Nanobody variants against a GFA family protein from Pseudomonadota

Target sequence: MRYMGGCHCGNIEIEIDGELTAALSCNCSICSKKGALLWAVPHDRLKVRAVEEPARYLFNNHVIVHRFCAKCGMHPYGEDAAEQPGRSAYVNIRCLEEVDLASVPRVEFDGRSIL

Starting nanobody, numbered sequentially like the target: QVQLVESGGGSVQAGGSLRLSCAASGRTSIPFNMAWFRQAPGKERENVAVIRLFDGSTYYAESVKGRFTISRDNAKNTVYLQMNSLKPEDTAVYYCAARLPPFGTITLEDLYDYWGQGTQVTVSS

Computed backbone of the complex, before any changes:
Amino acid sequence: MRYMGGCHCGNIEIEIDGELTAALSCNCSICSKKGALLWAVPHDRLKVRAVEEPARYLFNNHVIVHRFCAKCGMHPYGEDAAEQPGRSAYVNIRCLEEVDLASVPRVEFDGRSIL
Amino acid sequence: QVQLVESGGGSVQAGGSLRLSCAASGRTSIPFNMAWFRQAPGKERENVAVIRLFDGSTYYAESVKGRFTISRDNAKNTVYLQMNSLKPEDTAVYYCAARLPPFGTITLEDLYDYWGQGTQVTVSS
Repeated sequence: MRYMGGCHCGNIEIEIDGELTAALSCNCSICSKKGALLWAVPHDRLKVRAVEEPARYLFNNHVIVHRFCAKCGMHPYGEDAAEQPGRSAYVNIRCLEEVDLASVPRVEFDGRSIL
Repeated sequence: QVQLVESGGGSVQAGGSLRLSCAASGRTSIPFNMAWFRQAPGKERENVAVIRLFDGSTYYAESVKGRFTISRDNAKNTVYLQMNSLKPEDTAVYYCAARLPPFGTITLEDLYDYWGQGTQVTVSS
């Protein structure tokens, strides 16, 4: 199934091909501030188009690059920092169009304790 | 803590099949990624296959793609590696590994938190 989304101002557009069956709710310091609900996909399932390159933020061991729109501040996705086979992307499903968030099961991850 | 126990290794002729099993147990949350790695004599350990808990999506190293299948039995907390059309170059110690965090490149061994003790697979020509 194909999903479309992006930031608020239109700078960043994302397209994901996959099946959205659940989302991660992480309580780590950055996820708790973003309020993100994350969908992990193989990186090649995600297409990103942007007028200006999405801004980047690395946190805690630099494993994940958080991508956000420097213009409107929205965080549509993140991605593994290492550009190797098996790379994943982490889609913030709050930024997807036509998704009923209440219908998506949530899996809690205790990132504050583990990360 | 997560404990991983591999089984199913052994010796087989080239062209044969084996099925490896990895049972996960412990008091912590279910791992988000479970993987098979292998190490041949004199070589570095390499990723063979990964299965993600969330959607059951898989990754395979190019050297095994089309011949090996990773699968999971959620009820048993067990991951399998079905190895078909085995070649002598598949000879290695096979390790089951688990990663609790759902983040990070799934092929990087340094990101895996728990490891089994390994099971020997020997493929003779």

All structures and binding effects here are computed, and none of these nanobodies has been made or assayed.

1. The first mutant carries I106S in CDR3. The starting design serves as the reference and has no reliable pose, so the contacts of I106 are unknown. The edit is predicted to be deleterious. The mutant also lacks a reliable pose, leaving no structural explanation.

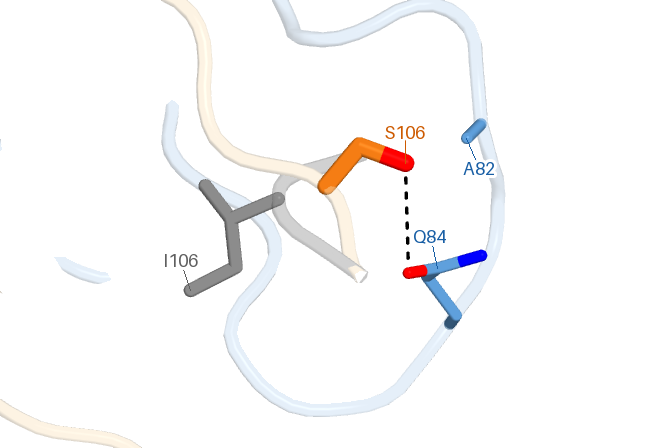
I106S near target A82 and Q84, with the old binder overlaid on the new pose (old side chain gray, new orange, target residues blue). Dashes in these pictures mark polar contacts in a single prediction; some don't hold up in repeat predictions, and the text doesn't count them.

2. P102D puts an acid in place of a CDR3 proline whose partners are undefined. This mutant underperforms in silico. Its placement remains uncertain, so contacts cannot account for the result.

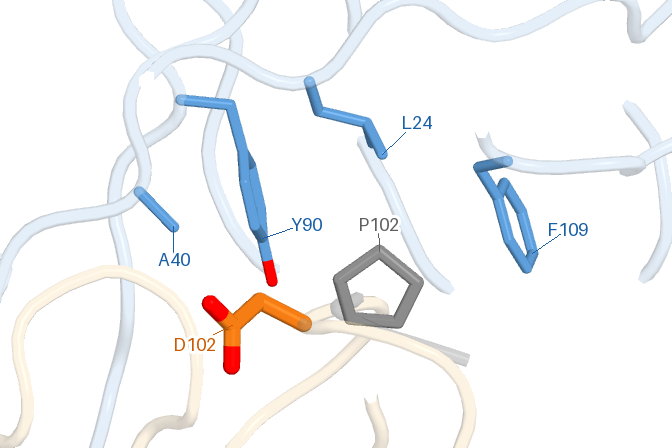
P102D with target L24, A40, Y90 and F109.

3. L100R/G104H introduces larger, polar side chains at two CDR3 positions with no assignable contacts. Binding is predicted to be weaker. No dependable pose emerges, and the two effects cannot be separated.

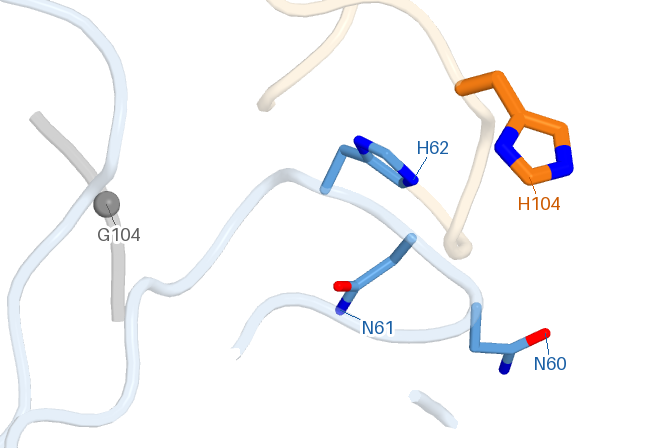
G104H near target N60, N61 and H62, with the old binder overlaid on the new pose.

4. F54L/P101S changes a CDR2 aromatic and a CDR3 proline, neither with known partners. The mutant is predicted to bind far more tightly and becomes the reference. A pose is now defined, with binder L54 against target A22, L24 and V107, and binder S101 against target F109. Leucine may suit this nonpolar patch, and serine may free the loop to adopt a better shape, but neither edit can be credited alone.

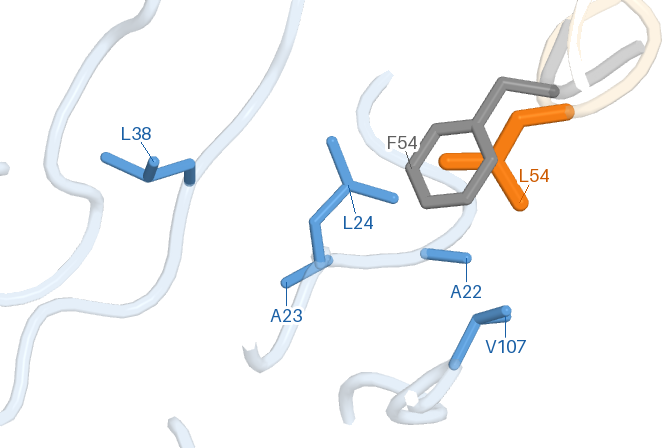
F54L with target A22, A23, L24, L38 and V107.

5. R52N/T105D alters CDR2 and CDR3. Binder R52 hydrogen-bonds to target S88, while T105 hydrogen-bonds to target D80 and lies against D80, Q84 and G86. The pair is predicted to be strongly deleterious. The pose becomes unreliable, perhaps because asparagine cannot reach target S88 or because the new carboxylate repels target D80.

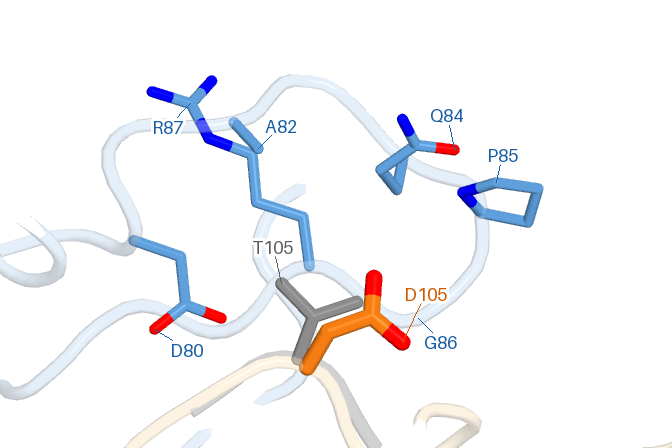
T105D with target D80, Q84, P85 and G86.

6. P102W/T107P replaces two CDR3 residues: P102, which rests on target L24 and F109, and T107, which hydrogen-bonds to the backbone of target P85. In silico, the mutant underperforms by a wide margin. It can no longer be placed with confidence. Tryptophan may be too bulky, and proline has neither a hydroxyl nor an amide hydrogen to donate.

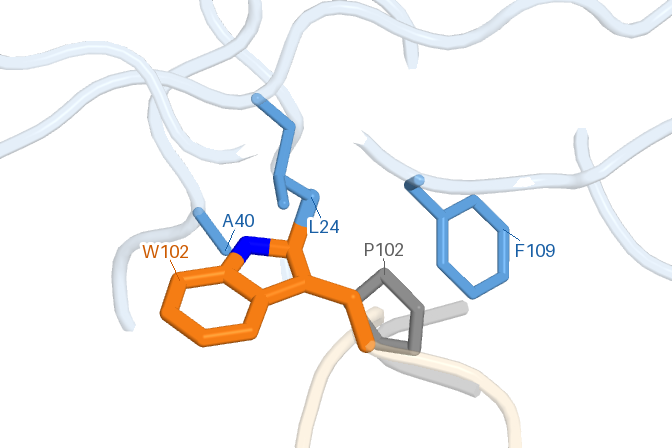
P102W with target L24, A40 and F109.

7. D55R reverses the charge of a CDR2 residue that only grazes target T21, W39 and A40. Much weaker binding is predicted. Arginine keeps just a marginal contact with target T21, and neighboring binder L54 loses target L24. The longer, positive side chain may unsettle CDR2.

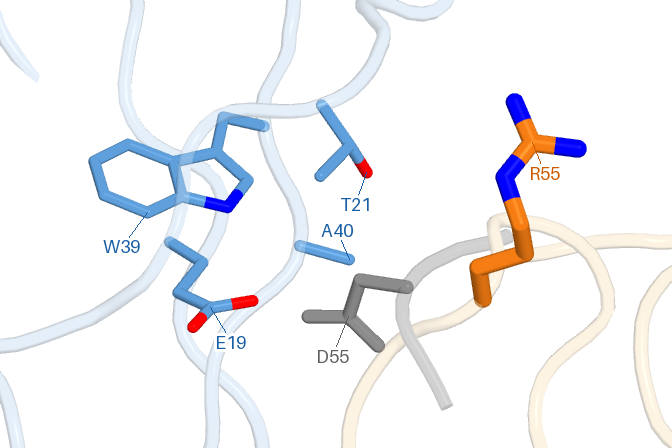
D55R with target E19, T21, W39 and A40.

8. T105P/L108R edits CDR3, where T105 hydrogen-bonds to target D80 and touches Q84 and G86, and binder L108 also meets target Q84. The combination is predicted to be beneficial, and both edits enter the reference. Binder P105 sits against target D80 and Q84 without the hydrogen bonds, and R108 retains the Q84 contact. Elsewhere, binder L54 and Y59 lose their packing against target V107 and G86, respectively. Proline may stiffen the loop favorably, or arginine may better suit polar surroundings; the contacts alone do not explain the gain.

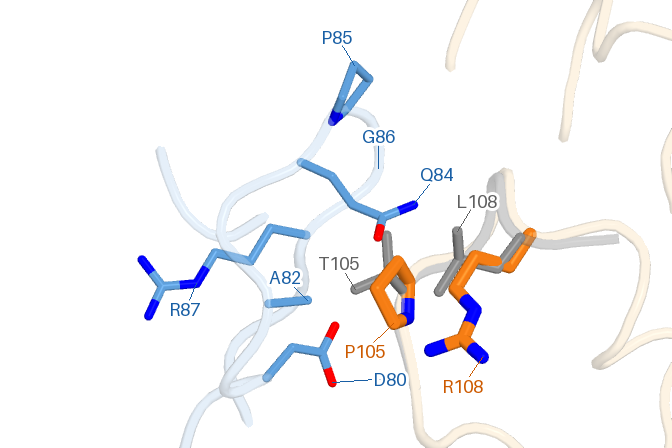
T105P/L108R with target D80, A82, Q84 and G86.

9. L54Y/P102A changes binder L54, now hydrogen-bonded through its backbone to target T21, and binder P102, which contacts target L24 and F109. The result is predicted to be neutral, and the reference stands. Binder Y54 covers target A22, A23, L24 and V107 and hydrogen-bonds to the A40 backbone, whereas binder A102 keeps only target F109. Gains in CDR2 may offset losses in CDR3, although other contacts also shift.

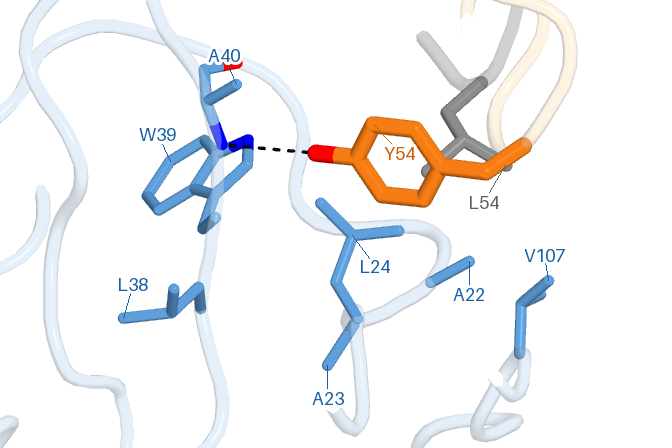
L54Y with target A22, A23, L24, A40 and V107.

10. P102F alone replaces the proline lying on target L24 and F109. This mutant is predicted to bind more weakly. The phenyl ring reaches target L24, L38, A40 and Y90, but binder positions 101, 102 and 103 all lose target F109. The larger residue appears to make its contacts at the expense of its neighbors.

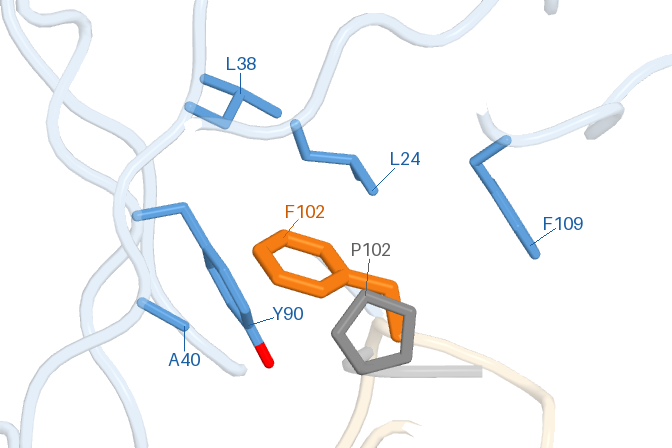
P102F with target L24, L38, A40, Y90 and F109.

11. R52K/L54H edits CDR2, where R52 touches target P42 and hydrogen-bonds to S88, and the binder L54 backbone bonds to target T21. The mutant underperforms the reference in silico. Lysine merely brushes target A40, histidine meets target V107, and binder Y59 loses target P85. Lysine keeps the charge, so the reach and bonding geometry of arginine may be what matters, though histidine could also contribute.

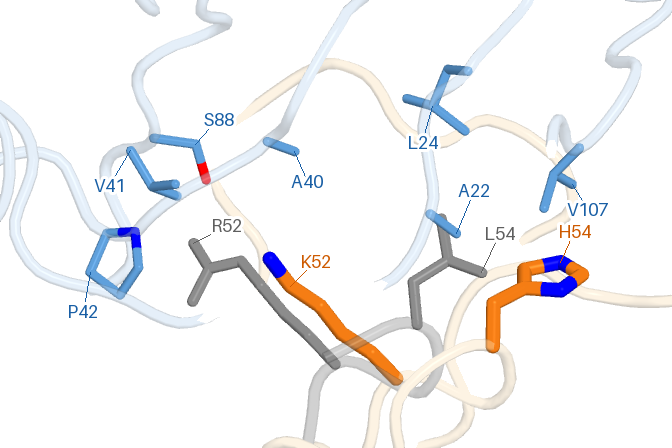
R52K/L54H with target A40, P42, S88 and V107.

12. P102T/G104K replaces the proline on target L24 and F109 and the CDR3 glycine whose backbone hydrogen-bonds to target D80 and Y90. A strongly deleterious effect is predicted. No reliable pose remains. A backbone held so close to the target may leave no room for lysine, and losing proline may add to the cost.

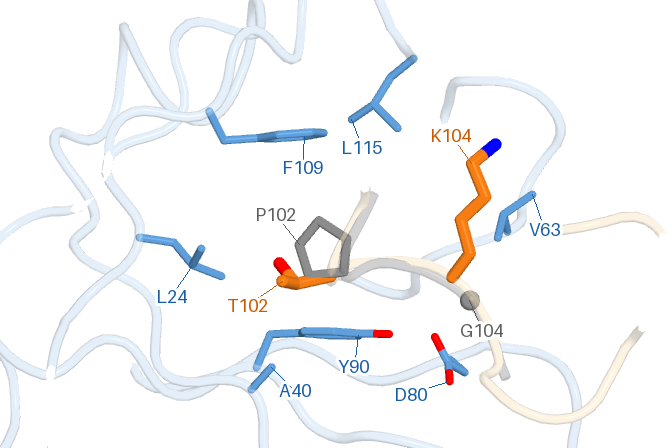
P102T/G104K overlaid on the earlier design's pose, with target L24, V63, D80, Y90 and F109.

13. F103Y/P105E modifies CDR3 residue F103, nestled among target L38, I64, Y90, F109 and L115, and binder P105, which lies against target D80 and Q84. The mutant is predicted to bind far more weakly. Tyrosine keeps the ring's partners and adds target C26. Binder E105 forms hydrogen bonds with target D80 and A82 but brings its negative charge close to D80, and binder S101 and R108 lose their packing. Charge repulsion and a hydroxyl in a nonpolar pocket are both plausible causes.

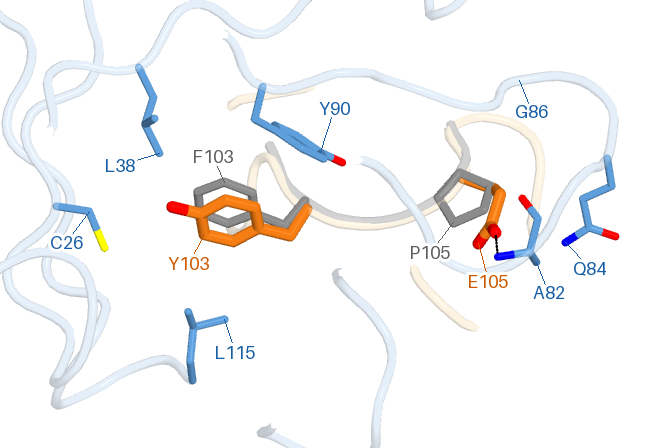
F103Y/P105E with target C26, L38, A82, Q84, Y90 and L115.

14. L54F/P105S restores the original phenylalanine at a position whose backbone bonds to target T21, and removes the proline touching target D80 and Q84. These edits are predicted to be deleterious. Binder F54 contacts target A22, and binder R52 loses target P42. Binder S105 hydrogen-bonds to target D80, P85 and G86, so added bonds do not ensure improvement; lost rigidity or a shifted CDR2 may outweigh them.

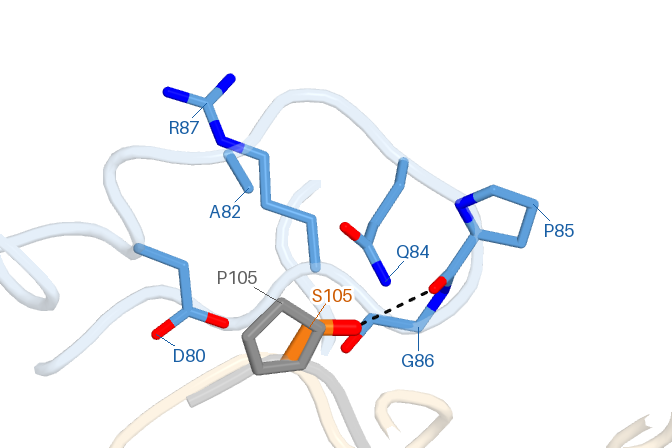
P105S with target D80, Q84, P85 and G86.

15. F32Q replaces a CDR1 aromatic that lies against target L24, V107 and F109. The mutant outperforms in silico and becomes the reference. Glutamine only skims target L24, but binder L54 gains target A22 and V107, and binder L100 gains target I114. Removing the ring may let CDR2 and CDR3 settle more closely.

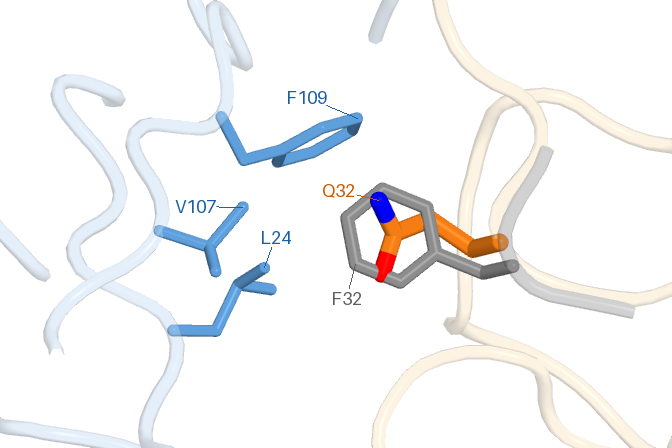
F32Q with target L24, V107 and F109.

16. Y59V/F103L shrinks CDR2 residue Y59, in light contact with target P85 and G86, and binder F103, in the pocket of target L38, I64, Y90, F109 and L115. Predicted binding is much weaker. Valine meets target G86 and binder S57 gains target P42, but leucine loses target L38 and F109. An underfilled pocket is a likely reason, although the edits are not separated.

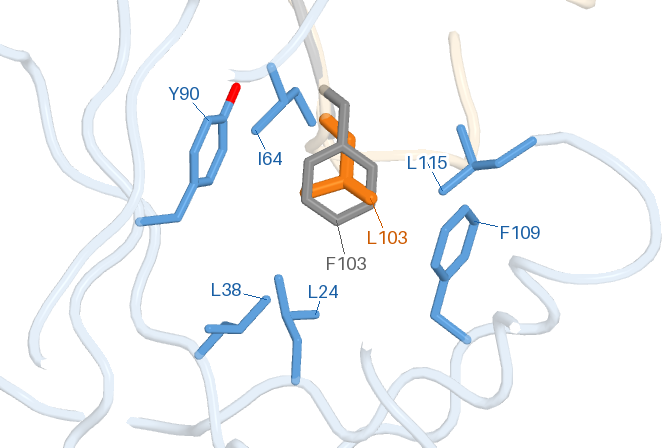
F103L with target L38, I64, Y90, F109 and L115.

The best design carries F32Q/F54L/P101S/T105P/L108R. It far outperforms the starting nanobody in silico, and its interface is predicted with moderate confidence.

Best design: QVQLVESGGGSVQAGGSLRLSCAASGRTSIPQNMAWFRQAPGKERENVAVIRLLDGSTYYAESVKGRFTISRDNAKNTVYLQMNSLKPEDTAVYYCAARLSPFGPITREDLYDYWGQGTQVTVSS

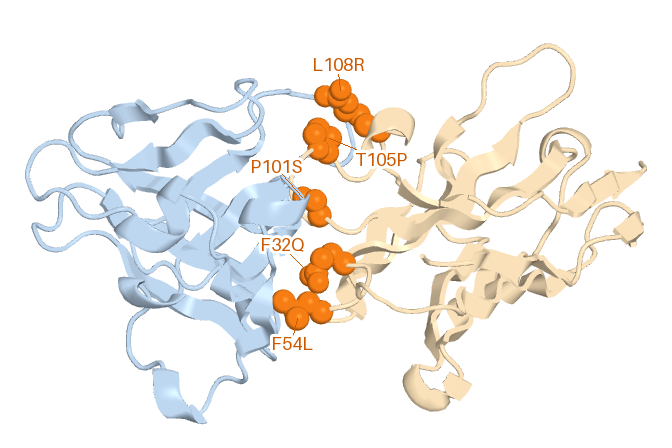
The final complex, with the target pale blue, the binder pale orange and side chains that differ from the start as orange spheres.

The predictions favor an interface centered on binder CDR3. They prefer a compact proline at 102 against target L24 and F109, phenylalanine at 103 in the hydrophobic pocket, and glycine at 104, whose backbone bonds to target D80 and Y90. Binder P105, I106, T107 and R108 follow the target surface formed by D80 and Q84 to G86, while binder L100 meets target I114. Serine is favored at binder position 101, at least alongside L54.

In CDR2, the models favor arginine at 52 to reach target P42 and S88, leucine or possibly tyrosine at 54 for the patch around target A22 and V107, and aspartate at 55, which hydrogen-bonds to target W39 in the best design. In CDR1, glutamine is preferred to phenylalanine at 32.

The predictions disfavor aromatic residues at binder position 102 and arginine at 55. On the less direct evidence of paired edits, they also argue against an acid at 105 beside target D80, a large side chain at 104, a shorter one at 52, and tyrosine or leucine at 103. Overall, they appear to reward side chains that let neighboring residues stay seated more than those that simply add contacts of their own.